Target, Gelsolin-like domain-containing protein from Peronosporaceae: MATQGLRIIDLPGALLDQSYVVQIWLLNNCIFVWMGSGADKPRLGSLSTAIATRYSPMPLITSIVGAPEMEEQQIAQRLARRTGRQCFVSCQLPDH

Starting antibody Fv, with heavy (HC) and light (LC) chains each numbered sequentially: VH: QVQLQESGPGLVKPSETLSLTCTVSGFPVNLNALHWVRQAPGKGLEWLGVIALAGLTHYNTPFTSRLTISVDTSKNQFSLKLSSVTAADTAVYYCARQEDSYLDHWGQGTLVTVSS VL: EIVLTQSPDFQSVTPKEKVTITCRASQSVGSKLHWYQQKPDQSPKLLIKHASTLESGIPSRFSGSGSGTDFTLTINSLEAEDAATYYCQQSNSLPFTFGQGTKLEIK

Backbone model:
Amino acid sequence: MATQGLRIIDLPGALLDQSYVVQIWLLNNCIFVWMGSGADKPRLGSLSTAIATRYSPMPLITSIVGAPEMEEQQIAQRLARRTGRQCFVSCQLPDH
Amino acid sequence: QVQLQESGPGLVKPSETLSLTCTVSGFPVNLNALHWVRQAPGKGLEWLGVIALAGLTHYNTPFTSRLTISVDTSKNQFSLKLSSVTAADTAVYYCARQEDSYLDHWGQGTLVTVSS
Amino acid sequence: EIVLTQSPDFQSVTPKEKVTITCRASQSVGSKLHWYQQKPDQSPKLLIKHASTLESGIPSRFSGSGSGTDFTLTINSLEAEDAATYYCQQSNSLPFTFGQGTKLEIK
């Protein structure tokens, strides 16, 4: 197989006195991004998706799981525009 | 083959903006996490910042007011702009690609000298 | 934020001998500690990832160990081509940080 199918990019961070993690999964046709506290066990919580189309300058957004947070959906939309891929974003960080 | 190559002026005057470009091949620039690292002559490696997915950025604390990293997807390039440079900014500048949480591919480096 | 301190800063070594370089983190980085080799006038080259995993194409005389705050890079039976500066790098938190470097020379 010339393509591995999955690449993981692990970007750490810090919020207040707790570490947080941005984990990026690069799949064949889409991208998954999880943002959460490194101090707690990872939770999905909520999940939003966005996809860019040729028929609209703004990517289409849909909430898949949980109550969508505005920041989560905006991140998904921005990344879908920048990458040209469908992006799935779960943001489990406090609003900042 | 994965390749990264830095380019830009080798000499920059104090107080001006240092501008560098990293041209990448073998992977799309907007589907990766890409870093800038520098090394002053005879000194160690200093991490400057990262841009991931052409939109997620983080800059090292001393540089937050002076550093911008951006992506040009159409040219498969990402760039560094460092404003208000001084002699302390003289260094070899490297671009690098992240895999997992380490930097597995590096450019050859380009020396930038800040001098009148 | 996380300071990495390497020891020694400099070492002159006879070929075929064992070399040990240490890296101490100011706080735990788990196993998110990586080692790079930089030969003169070259860019850094990844040697060891996640404390102990050898990068593809790196000779088996290189090995790494440790977790938390104390890490070791070992070169078993040093070769002349191993003359270089070695850096540890942590990826537990941003900013990524590097140790100050350990320069190895061949006697």

All structures and all changes in binding described here are computed, and none has been checked by experiment.

## Candidate 1: HC Q98R

HC Q98, in CDR-H3, rests against target I9 and hydrogen-bonds to target R7 and the backbone of D10. With arginine here, the antibody is predicted to bind far more weakly, so the starting design remains the incumbent.

The mutant cannot be placed reliably on the target, leaving no contacts to interpret. A long, positive side chain may be hard to accommodate where target R7 and HC R97 already lie close together.

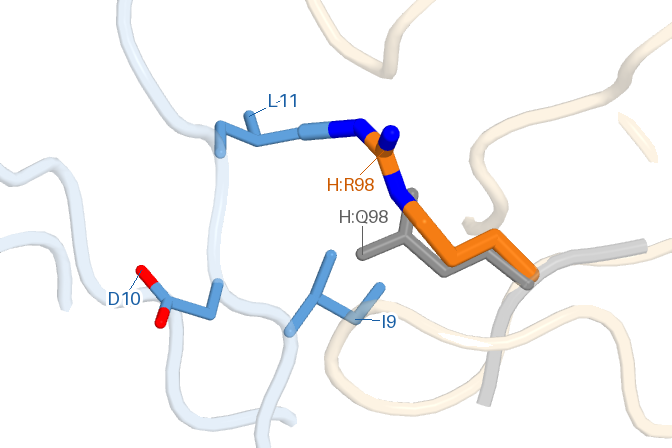
HC Q98R beside target I9, D10 and L11, with the old side chain in gray, the new one in orange and target residues in blue. These views use one predicted model apiece and draw its polar contacts as dashes; the text goes by what most predictions agree on, which may be fewer bonds.

## Candidate 2: LC L94M

In CDR-L3, LC L94 lies against target P12. Methionine is expected to help, and this candidate becomes the incumbent.

LC M94 keeps target P12 and also reaches G13. Its flexible, unbranched side chain probably follows this stretch of strand more closely than leucine does.

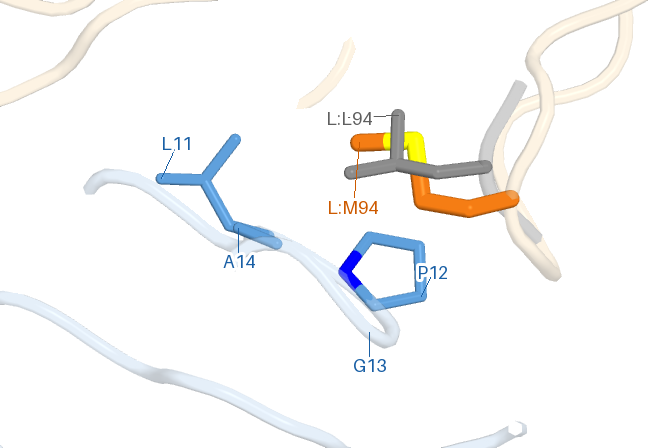
LC L94M with target L11, P12, G13 and A14.

## Candidate 3: HC G55V

HC G55, in CDR-H2, only grazes target R82. The valine mutant scores above the incumbent, and the mutation is carried forward with LC L94M.

HC V55 meets R78, L79 and R82 on a target helix, and the backbone of framework residue HC V71 gains a hydrogen bond to R82. HC L56 loses target L79, and LC M94 loses target G13. Replacing glycine may steady the loop while offering the helix some nonpolar surface.

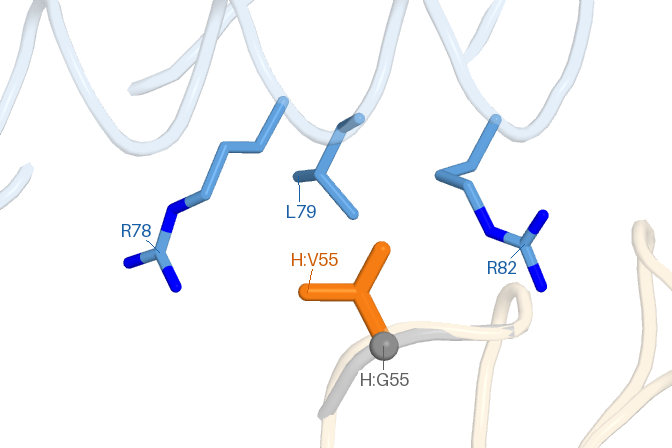
HC G55V with target R78, L79 and R82.

## Candidate 4: HC L53F + LC K32N

HC L53, in CDR-H2, sits among target I24, I31, L79 and T83, while LC K32, in CDR-L1, forms a salt bridge with target D10. Together the mutations are predicted to impair binding and are dropped.

HC F53 picks up target I9 and L26 but leaves L79, and HC A33 loses its own contact with I9. LC N32 makes no lasting contact. The cause could be an awkwardly fitting ring, the missing salt bridge or both.

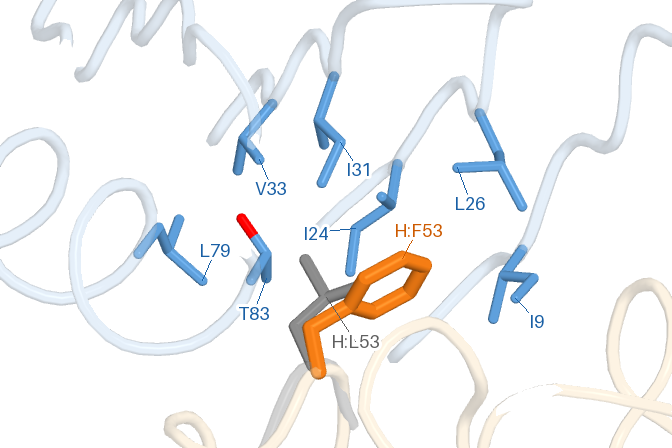
HC L53F among target I9, I24, L26, I31, L79 and T83.

## Candidate 5: HC L53N

Here HC L53 alone changes, in the largely hydrophobic patch formed by target I24, I31, L79 and T83. Asparagine is expected to hurt, so leucine stays.

HC N53 only brushes the patch, and HC Q98 comes away from target I9. A polar amide is probably a poor substitute for leucine against these aliphatic side chains.

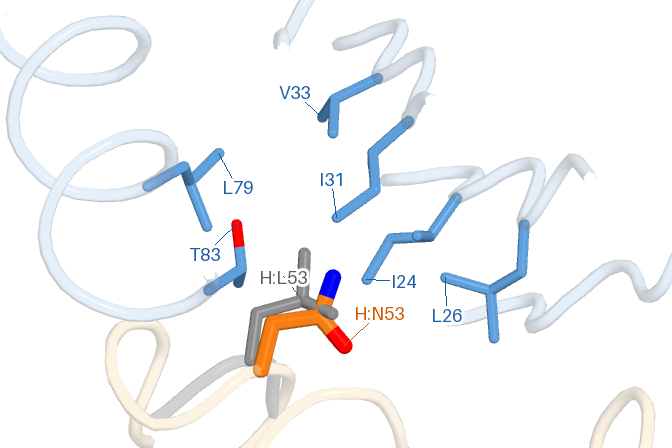
HC L53N among target I24, L26, I31, L79 and T83.

## Candidate 6: HC N32Q + HC H58T

HC N32, in CDR-H1, hydrogen-bonds to target R7, and HC H58, in CDR-H2, touches target A14. The candidate scores about level with the incumbent and is not adopted.

HC Q32 preserves the hydrogen bond, whereas HC T58 has no stable contact. Unless the two effects cancel, either amide serves and the A14 contact matters little.

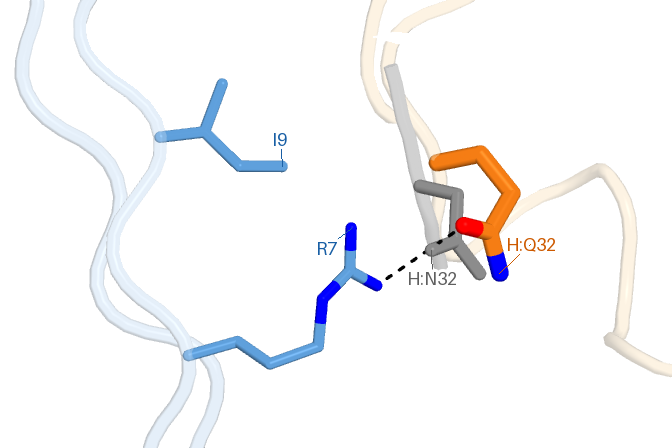
HC N32Q near target R7 and I9.

## Candidate 7: HC L31D + LC S93N

HC L31, in CDR-H1, leans on target T83 and R85, while LC S93, in CDR-L3, skims target P12. This pair is predicted to bind more weakly and is set aside.

HC D31 forms a salt bridge with target R85 but gives up T83. HC L53 also loses T83, and HC V71 loses its bond to target R82. LC N93 stays at the fringe, near target P12 and S19. The new charge pair may not repay the lost nonpolar packing, though neither mutation is tested alone.

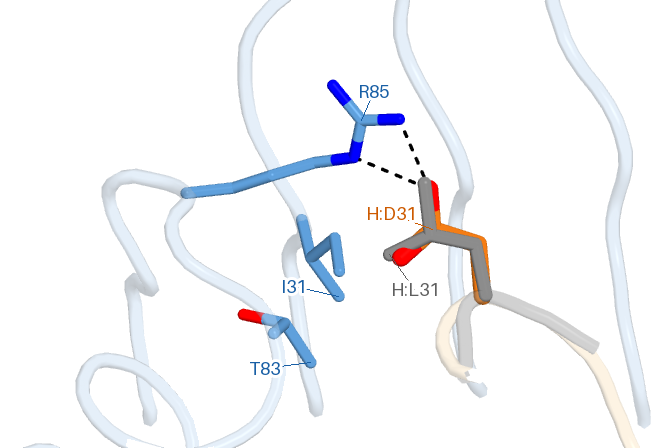
HC L31D with target I31, T83 and R85.

## Candidate 8: HC L31Y + HC R97Y

Tyrosines replace HC L31, which contacts target T83 and R85, and HC R97, whose positive charge in CDR-H3 lies near target R7. The result scores below the incumbent, and neither is kept.

HC Y97 exchanges the charge repulsion for a hydrogen bond to R7. HC Y31 contacts target L26, I31 and R85 and bonds to the backbone of L27 and C30, while LC M94 regains target G13. However, both HC Y31 and HC L53 are now clear of target T83. A ring at HC 31 may disturb the local fit, but HC R97Y could also contribute.

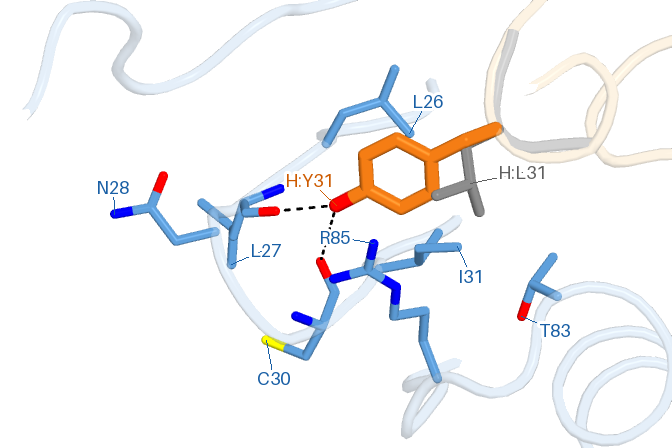
HC L31Y with target L26, L27, C30, I31, T83 and R85.

## Candidate 9: HC L53H + HC E99L

HC L53 occupies the patch of target I24, I31, L79 and T83, and HC E99, in CDR-H3, makes a salt bridge with target R7. Changing both is expected to hurt greatly, and the incumbent stands.

HC H53 holds only target I24 and T83, and HC L99 scarcely reaches target R7 and I9. A polar ring in the hydrophobic patch is a plausible cause, though its cost cannot be separated from that of the second mutation.

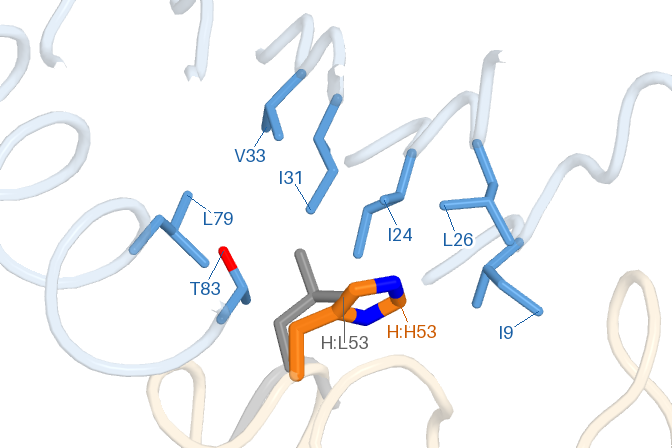
HC L53H among target I24, I31, L79 and T83.

## Candidate 10: HC N32Y + LC S91M

HC N32 hydrogen-bonds to target R7, and LC S91, in CDR-L3, makes glancing contact with target P12. Predicted binding is essentially unchanged, so both mutations are left behind.

HC Y32 lies against R7 without the hydrogen bond, and LC M91 remains marginal. HC L31 gains target R7 and L26, HC V50 touches target L11, and HC R97 is no longer close to R7. Against this, HC L53 loses target I31 and T83. The gains and losses may offset each other.

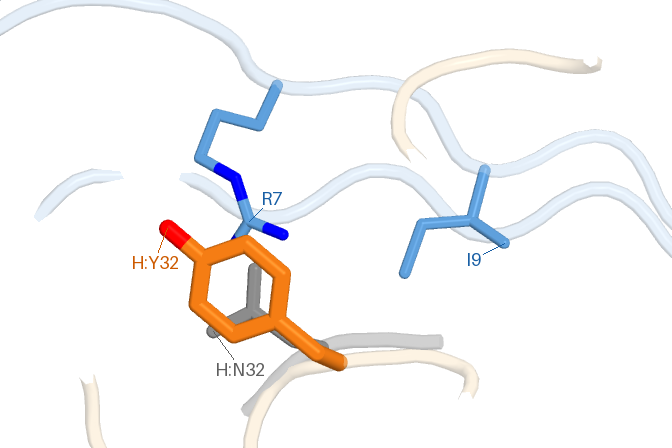
HC N32Y near target R7 and I9.

## Candidate 11: HC V55A

HC V55 covers target R78, L79 and R82. Trimming it to alanine is expected neither to help nor to hurt, and valine is retained.

HC A55 touches those residues only lightly. HC V71 loses its hydrogen bond, but HC L56 returns to target L79. The earlier gain may therefore owe more to replacing glycine than to valine's bulk, or the neighboring leucine may compensate.

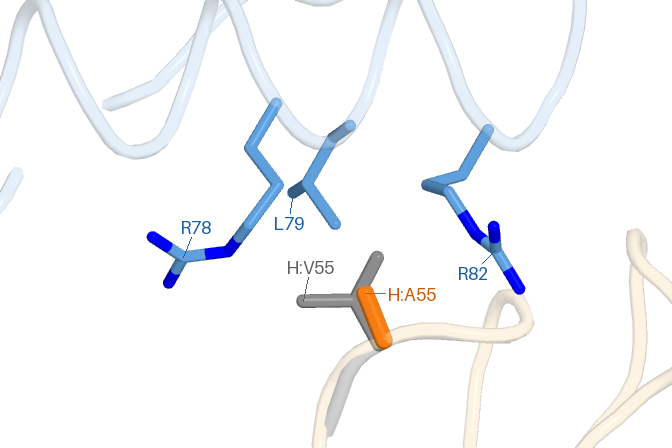
HC V55A with target R78, L79 and R82.

## Candidate 12: HC E99D

This mutation shortens HC E99, the salt-bridge partner of target R7. It scores about the same as the incumbent and is not taken up.

HC D99 still pairs with R7, suggesting that either length of acid fits. HC L53 loses target T83 at no evident cost.

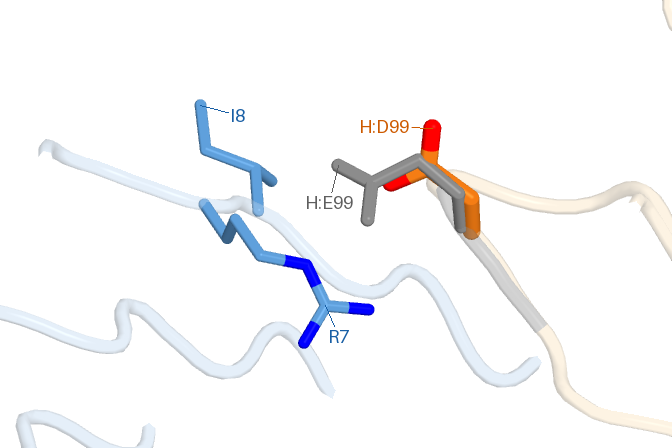
HC E99D beside target R7 and I8.

## Candidate 13: LC S91W + LC F96A

Both CDR-L3 residues face target P12, with LC S91 barely reaching it and LC F96 pressed against it. The pair makes little difference to predicted binding, and the incumbent holds.

LC A96 loses contact, while LC W91 takes over P12 and hydrogen-bonds to the backbone of target D10. One aromatic ring appears to stand in for another against the proline.

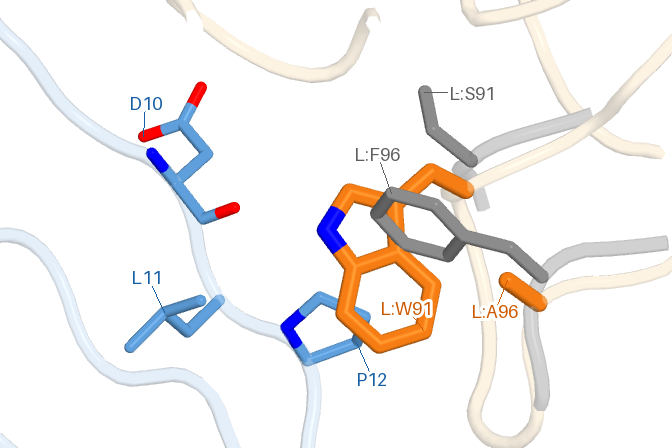
LC S91W + LC F96A with target D10, L11 and P12.

## Candidate 14: HC V50Y + HC Q98L

In the incumbent, HC V50 of CDR-H2 has no persistent target contact. HC Q98 touches target I9 and hydrogen-bonds to R7 and D10. The double mutant is predicted to bind more tightly and becomes the incumbent.

Both new side chains settle against target L11, and HC Y50 hydrogen-bonds to the backbone of target P12. HC L31 gains a backbone bond to target R7 and LC M94 recovers target G13, while HC L53 loses target T83. Covering L11 and adding these bonds probably outweighs the loss of glutamine's contacts, though the two mutations are assessed only together.

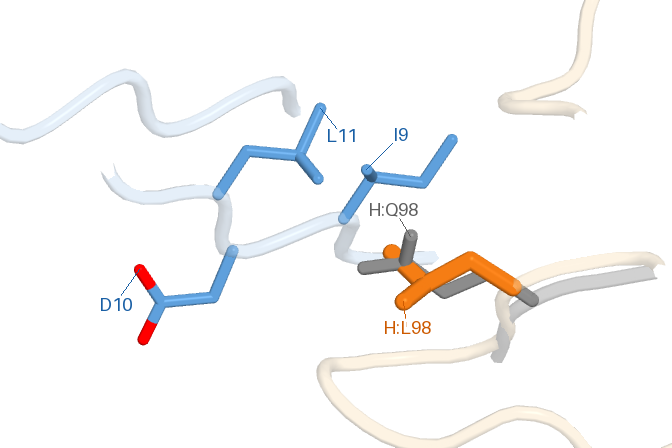
HC Q98L beside target I9, D10 and L11.

## Candidate 15: HC N32Y

Tyrosine again replaces HC N32, a hydrogen-bond partner of target R7, now alone and in the new incumbent. The two designs score about equally, so asparagine stays.

HC Y32 rests on R7, HC L31 adds target L26, and HC R97 no longer crowds R7, but HC A33 loses target I9. Packing against this arginine seems about as useful as hydrogen-bonding to it.

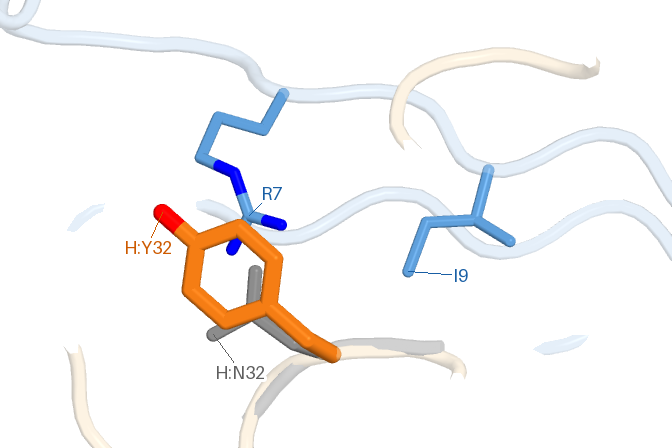
HC N32Y with target R7 and I9.

## Candidate 16: HC L31W

HC L31 contacts target T83 and R85, and its backbone bonds to target R7. Tryptophan is predicted to impair binding and is discarded.

HC W31 keeps target R7 and R85 and adds L26 and I31, but loses T83. HC L56 also gains target M35. Aspartate, tyrosine and tryptophan at HC 31 all forfeit T83, which suggests that leucine's fit there is worth more than extra contacts nearby.

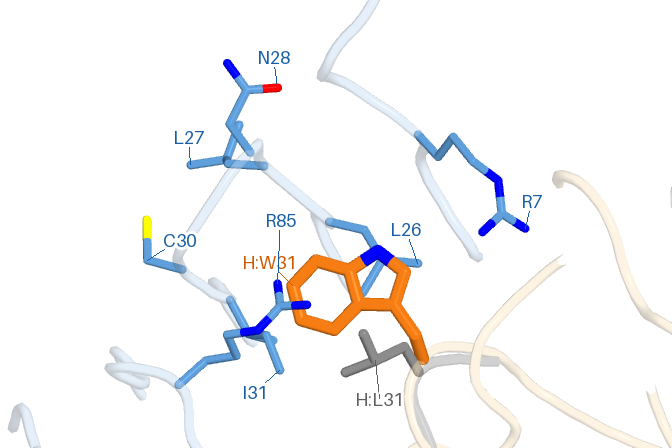
HC L31W with target R7, L26, I31 and R85.

## Candidate 17: HC Y50I

HC Y50 lies on target L11 and hydrogen-bonds to the backbone of target P12. With isoleucine, the candidate scores far below the incumbent, and tyrosine is kept.

HC I50 still touches L11, as LC M94 now does, but the P12 bond is gone, along with the bond from HC L31 to target R7. Hydrophobic contact alone seems insufficient, pointing to tyrosine's reach and hydroxyl group as important.

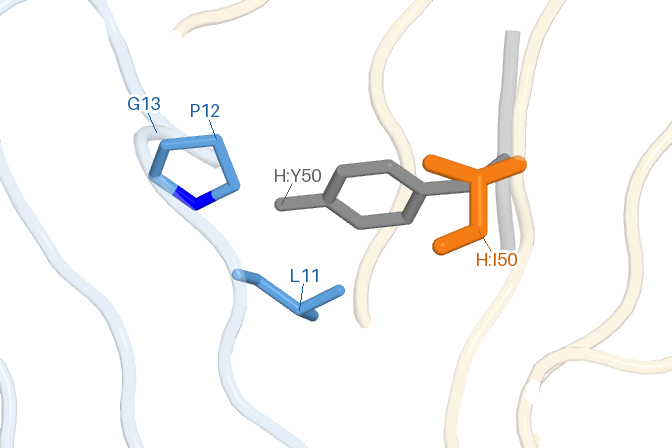
HC Y50I with target L11, P12 and G13.

## Candidate 18: HC E99F

An aromatic ring replaces HC E99, which pairs with the charge of target R7. Binding is expected to stay about the same, and glutamate remains.

HC F99 packs against R7 instead. Backbone bonds from HC L31 to target R7 and from HC D100 to target I8 disappear, but so does the close approach of like charges between HC D100 and target D10. The salt bridge appears replaceable when another contact with the arginine takes its place.

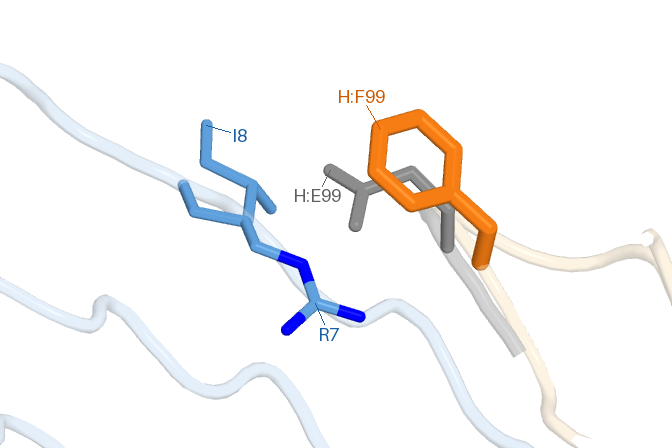
HC E99F beside target R7 and I8.

## The resulting design and the target's preferences

The best design is candidate 14, which carries HC V50Y + HC G55V + HC Q98L + LC L94M and is predicted to bind far more tightly than the starting antibody.

Final sequence: VH: QVQLQESGPGLVKPSETLSLTCTVSGFPVNLNALHWVRQAPGKGLEWLGYIALAVLTHYNTPFTSRLTISVDTSKNQFSLKLSSVTAADTAVYYCARLEDSYLDHWGQGTLVTVSS VL: EIVLTQSPDFQSVTPKEKVTITCRASQSVGSKLHWYQQKPDQSPKLLIKHASTLESGIPSRFSGSGSGTDFTLTINSLEAEDAATYYCQQSNSMPFTFGQGTKLEIK

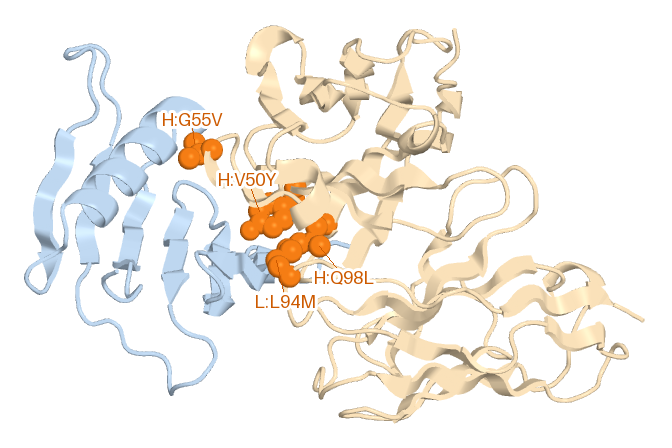
The whole final complex, with the target in pale blue, the antibody in pale orange and side chains that differ from the start as orange spheres.

Along the target strand from R7 to A14, the predictions favor tyrosine at HC 50, where it both covers L11 and bonds to the P12 backbone, accompanied by leucine at HC 98. They also favor methionine at LC 94, and suggest keeping an aromatic ring against target P12, from either LC 96 or LC 91. The best design retains the salt bridge from LC K32 to target D10 and the backbone pairing of HC D100, though neither is tested alone. Target R7 is more permissive, accepting an amide or tyrosine at HC 32 and an acid or phenylalanine at HC 99.

At the target helix and the adjoining hydrophobic patch, the predictions favor modest aliphatic side chains: leucine at HC 31 and HC 53, and valine or alanine at HC 55. They argue against arginine at HC 98, isoleucine in place of HC Y50, and polar or bulky aromatic residues at HC 31 and HC 53, even when these create new contacts.